# Shaping a minibinder for an acyl-CoA/acyl-ACP dehydrogenase

An arginine, with a tyrosine one helical turn away, marks this mostly helical site on the acyl-CoA/acyl-ACP dehydrogenase of Stappia taiwanensis. The binder is a 67-residue, three-helix miniprotein. Every structure and effect on binding described here comes from computation, not experiment.

Target sequence: MASGLIENMLEKSMQRVESRKAFRRPLADYQYVQGRMSDMKIASVVCRLMTYAGLEKLAANTEDASIVCSVGKFLAGEKLLEAAEHLVQLHGHLGFMNNHLSRQLRDAVGMRIAGGTSDIQRINIFNQMRHQHHLNANAAPVHMAAAE

Starting binder sequence: MSLFSKSESKELLKLIKKELKVLKKKKKNGDDPEEIENQISFLKDAIDLIEPGNSEEYRELKKKIFQ

Each candidate carries binder mutations and is compared with the template, the best design so far.

## Helix 3 and the target's hydrophobic patch

Does L61→I render the binder less effective at binding the target?

Prediction: No, about equally effective. Either side chain rests against target Q104 and L105, so this spot in helix 3 seems to accept both hydrophobic shapes. The template keeps L61.

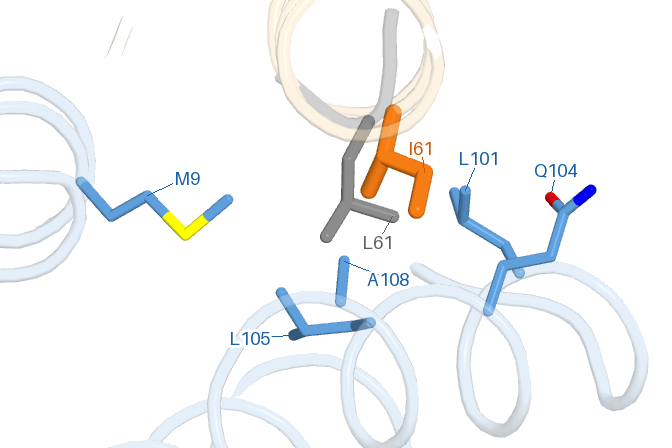
L61→I near target Q104 and L105, with the old side chain gray, the new one orange and target residues blue. Here and below, any dashes link polar atoms that lie close in one sampled model; a bond that most other predictions lack is treated as absent in the text.

Does binding rise after Y58→K?

Prediction: No, it stays about flat. The helix 3 tyrosine touches target L5 and hydrogen-bonds to target N8, while lysine finds no lasting partner. A new salt bridge from binder D48 to target R112 may compensate. Y58 stays.

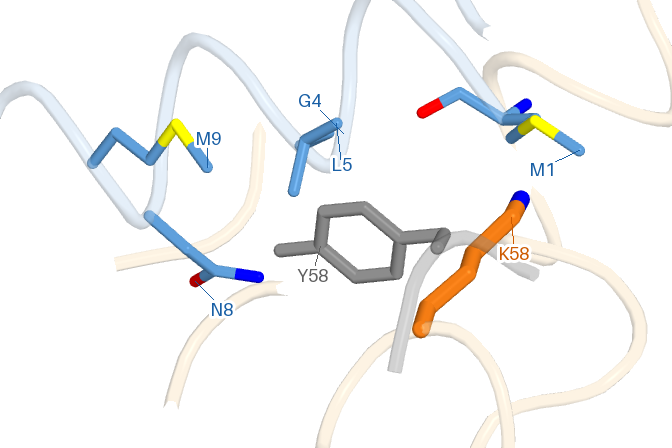
Y58→K near target L5, N8 and M9.

## Helix 1 and the face around target Y52

What does E8→G do to binding?

Prediction: Improvement. This helix 1 glutamate forms a salt bridge with target R48 and a hydrogen bond with target Y52; glycine only grazes Y52. However, binder L3 now reaches Y52, and binder F4 moves from Y52 to target E7 and V45. Removing the side chain may let the binder's N-terminal loop settle better. G8 enters the template.

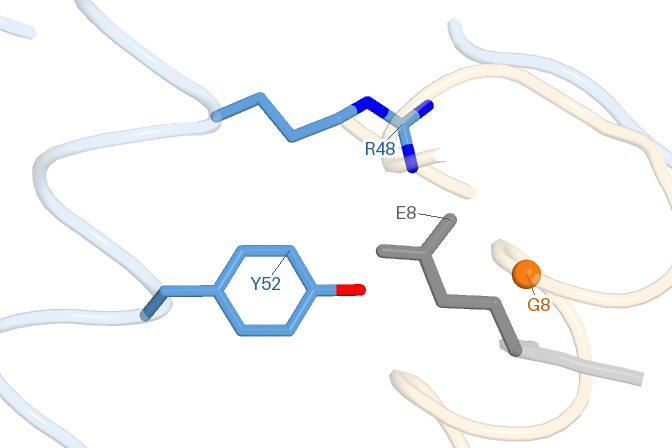
E8→G beside target R48 and Y52.

Does E19→A make the binder less effective?

Prediction: Yes, far less effective. In helix 1, E19 lies against target L55 and L58, plausibly using the nonpolar stem of its side chain. Alanine may be too short to cover them, but the candidate has no reliable modelled placement, so its contacts cannot be read. E19 stays.

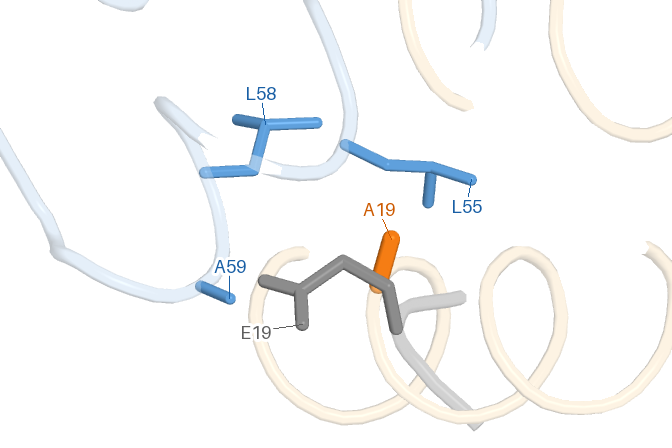
E19→A, overlaid on the template's pose, near target L55, L58 and A59.

## The polar rim

Does binding increase with K26→R?

Prediction: No, it is essentially level. The helix 1 lysine hydrogen-bonds to N61 in a target loop, which arginine merely brushes. That bond appears to matter little. The template keeps K26.

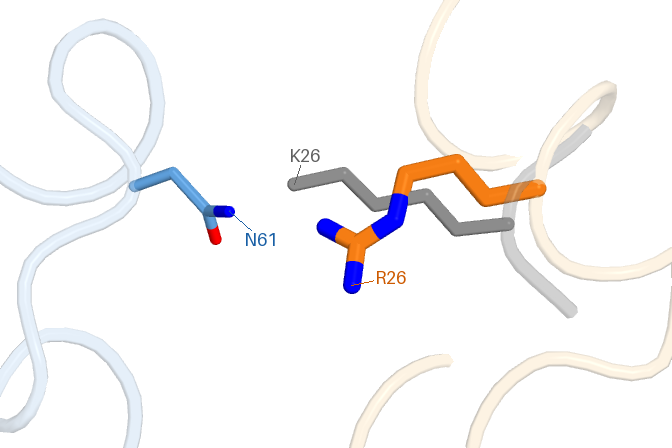
K26→R beside target N61.

What verdict describes the effect of E51→D on binding?

Prediction: None. This loop glutamate has no persistent target contact, and the shorter aspartate only skims target M1. The charge is conserved and there is little to lose. E51 stays.

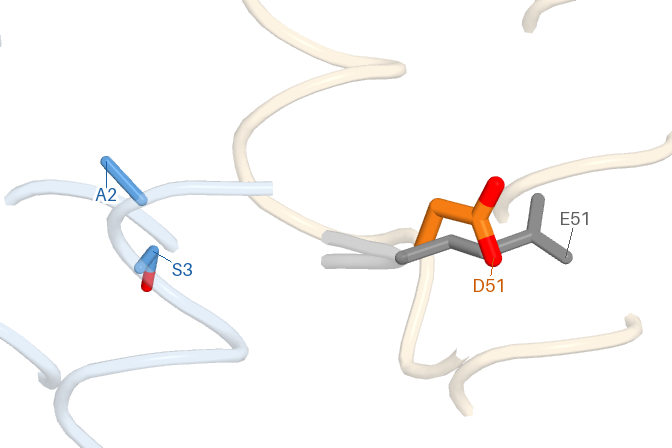
E51→D near target A2 and S3.

Is the binder less effective with K62→R?

Prediction: No, about as effective. Both basic residues hydrogen-bond to target N8 from helix 3. Arginine also reaches target K12, a like-charged neighbor, without evident benefit. The template keeps K62.

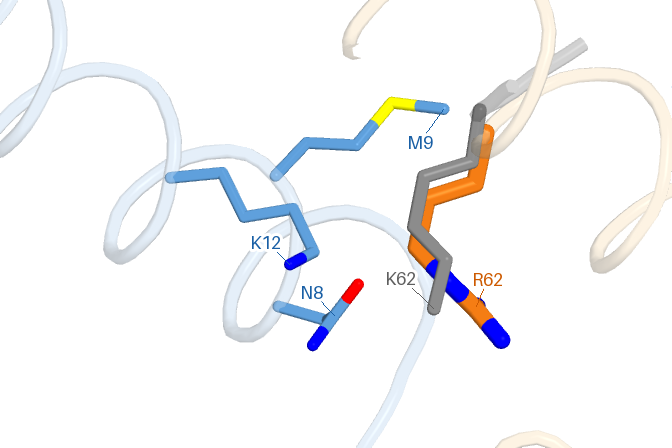
K62→R near target N8, M9 and K12.

## The binder's loops and helical surfaces

Does binding rise after F4→Y, A46→L and P52→D together?

Prediction: No, it falls steeply. In the template, loop residue F4 contacts target E7, V45 and R48, A46 in helix 2 meets target T51, and loop residue P52 lightly touches target G4 and L5. The candidate cannot be placed with confidence. Leucine might crowd T51, or losing proline might loosen the loop, but no single mutation can be blamed. None is kept.

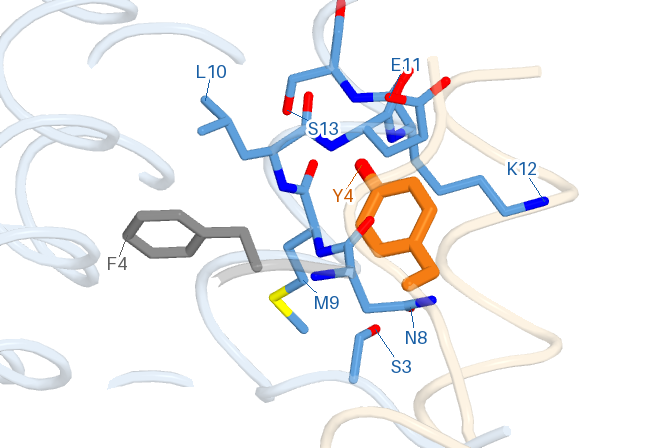
F4→Y, overlaid on the template's pose, with target S3 and N8 through S13.

How does I65→L affect binding?

Prediction: Negligibly. Both helix 3 residues nestle against target H91, M97 and L101 and keep a backbone hydrogen bond to target R16. Hydrophobic bulk seems to count more than branching here. I65 stays.

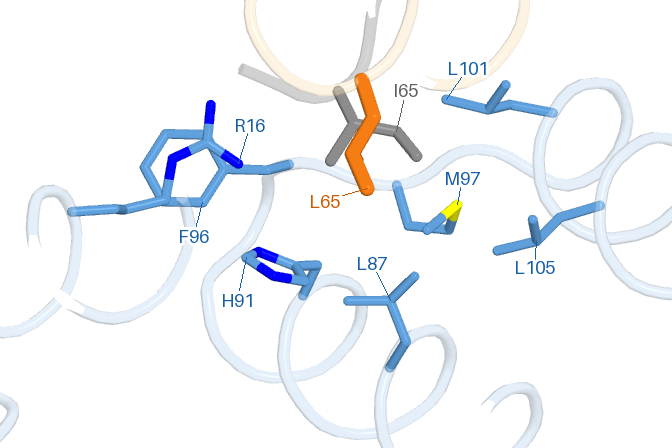
I65→L among target R16, H91, M97 and L101.

Do K6→R, L12→I and F66→Y together leave the binder less effective?

Prediction: Yes, less effective. Position 6 in helix 1 has no stable contact either way. In the same helix, L12 covers target T51 and Y52, whereas isoleucine only grazes target L55. In helix 3, F66 meets target M9, K12, S13, R16 and H91, while tyrosine reaches just N8 and K12. Either loss of packing could contribute. The template is unchanged.

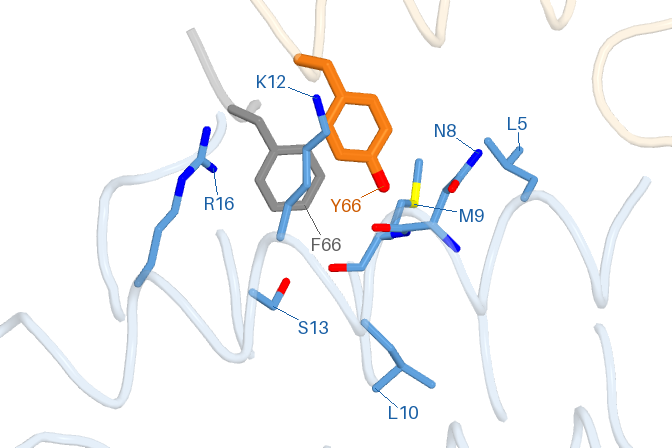
F66→Y near target N8, M9, K12 and R16.

## Helix 2 beside target S66

Does binding go up after Q39→N?

Prediction: Yes, it rises. Glutamine in helix 2 leans on target L58. Asparagine keeps that contact and also touches and hydrogen-bonds to target S66. The shorter side chain probably puts its amide at a better distance from the serine. N39 joins the template.

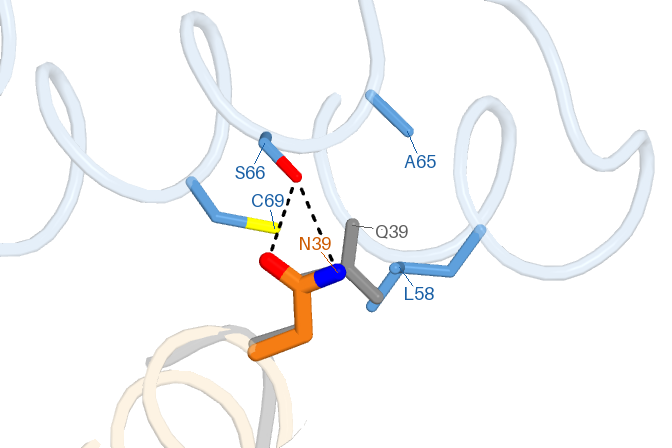
Q39→N near target L58, S66 and C69.

## The binder's N-terminal region

What follows for binding from K6→E, G8→E and E34→D together?

Prediction: Decline, and a large one. In helix 1, K6 skims target M1 and S3, and G8 skims target Y52; neither glutamate holds a contact. Position 34 in helix 2 has no steady partner before or after. Binder L3 loses target Y52, and binder F4 loses target E7 and S44, suggesting a disturbed loop, though this candidate cannot separate the causes. None is kept.

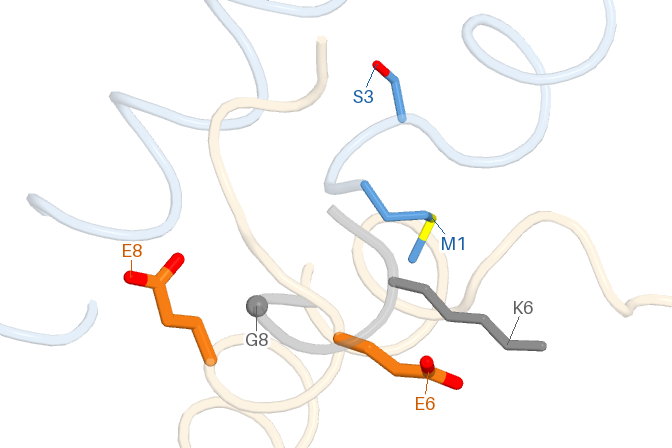
G8→E and K6→E, with target M1 and S3.

Does G8→E alone render the binder less effective?

Prediction: Yes, much less effective. Where glycine hardly meets the target, glutamate restores the salt bridge to target R48 and the hydrogen bond to target Y52. Yet binder L3 loses target L49 and Y52, and binder F4 loses target E7. Every comparison at position 8 links glutamate with the loss of L3's contact with Y52, so the loop's fit seems worth more than these polar bonds. G8 stays.

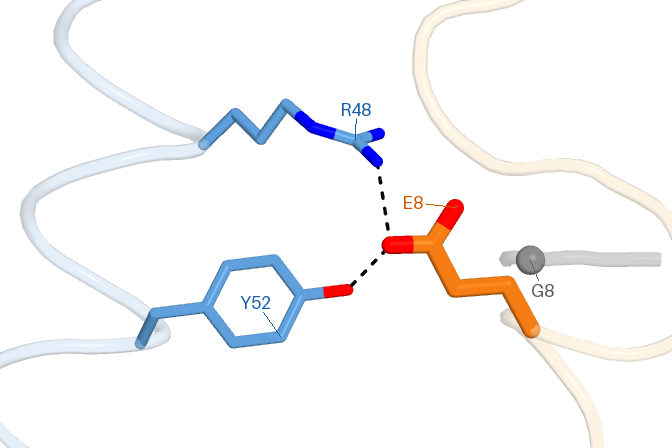
G8→E beside target R48 and Y52.

Does binding rise with M1→S?

Prediction: No, it stays about the same. Neither residue at the binder's tip engages the target steadily, so the swap has little to act on. The template keeps M1.

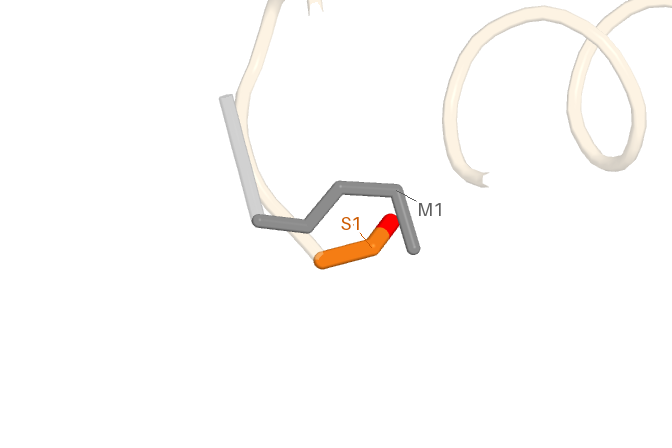
M1→S, with no target residue close enough to draw.

## Helices 2 and 3 near target K73 and H91

What verdict sums up binding with S41→E, K62→Y and F66→T together?

Prediction: Improvement. In helix 2, S41 hydrogen-bonds to target K73; glutamate instead lies against it, with a complementary charge but no modelled salt bridge. In helix 3, K62 hydrogen-bonds to target N8, while tyrosine bonds to that residue's backbone and presses against target M9, K12 and L87. Threonine at 66 gives up M9, keeps K12 and H91, and adds L87. The smaller residue may make room for the new ring, but credit belongs to the set. All three enter the template.

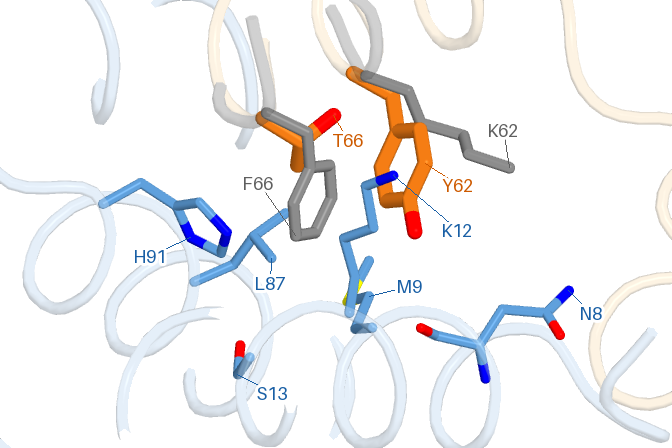
F66→T and K62→Y near target N8, M9, K12, L87 and H91.

Does D45→P make the binder less effective?

Prediction: Yes, far less effective. Aspartate forms a salt bridge with target K73 and touches target I113; proline keeps only the latter contact. Proline also lacks the backbone NH that helix 2 needs, and binder N38 changes hydrogen-bond partners. Lost charge and helix distortion may both contribute. D45 stays.

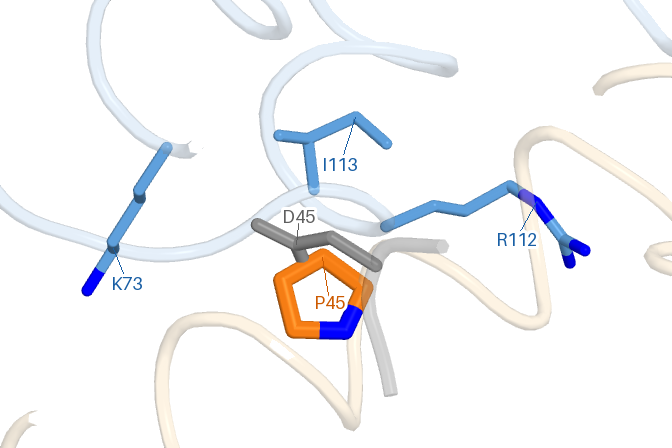
D45→P near target K73, R112 and I113.

Does binding rise after L12→V, L49→S and T66→Y together?

Prediction: No, it falls sharply. In helix 1, valine keeps target Y52 but loses target T51. In helix 2, L49 sits among target I6, C47, A76 and I113, whereas serine turns to backbone hydrogen bonds with target M1, A2 and G4. Tyrosine at 66 loses threonine's packing with target K12, L87 and H91, making only glancing contacts. The whole binder shifts. Losing the leucine's hydrophobic fit is a plausible cause, but is not isolated. None is kept.

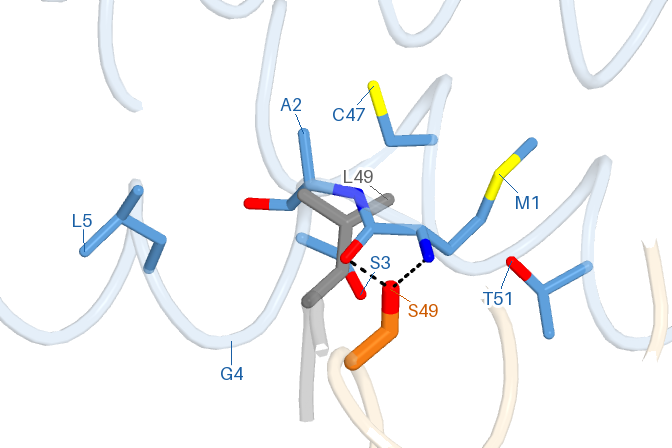
L49→S near target M1, A2, G4 and C47.

## What this target wants

The best design carries E8→G, Q39→N, S41→E, K62→Y and F66→T. It is predicted to bind far better than the starting design, with a confidently modelled interface.

Final binder sequence: MSLFSKSGSKELLKLIKKELKVLKKKKKNGDDPEEIENNIEFLKDAIDLIEPGNSEEYRELYKKITQ

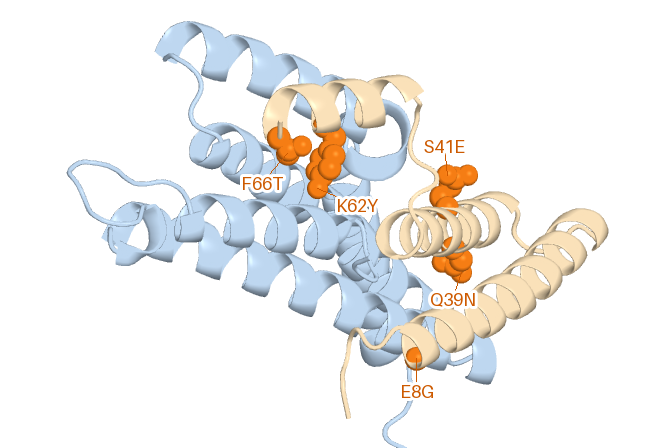
The final complex, with the target pale blue, the binder pale orange and side chains that differ from the start as orange spheres.

Along helix 1, the predictions favor glycine at binder position 8, apparently leaving L3 and F4 room to fit around target R48 and Y52. They also favor keeping the long E19 side chain across target L55 and L58.

In helix 2, they favor a short amide at 39 for target S66 and aspartate at 45 for target K73. Binder F42 and L49 supply broad hydrophobic contact in the model, although F42 is never varied and L49 only in combination.

In helix 3, either leucine or isoleucine serves at 61 and 65. Tyrosine at 62 and threonine at 66 are favored as a set with E41 in helix 2. The swaps tried at 1, 26, 51 and 58 make little predicted difference.

The predictions argue against glutamate at 8, alanine at 19 and proline at 45. Combinations that replace L12 and put tyrosine at 66 also fare poorly, as does the one altering F4, A46 and P52. On this surface, a new salt bridge is worth judging by what it does to the packing around it.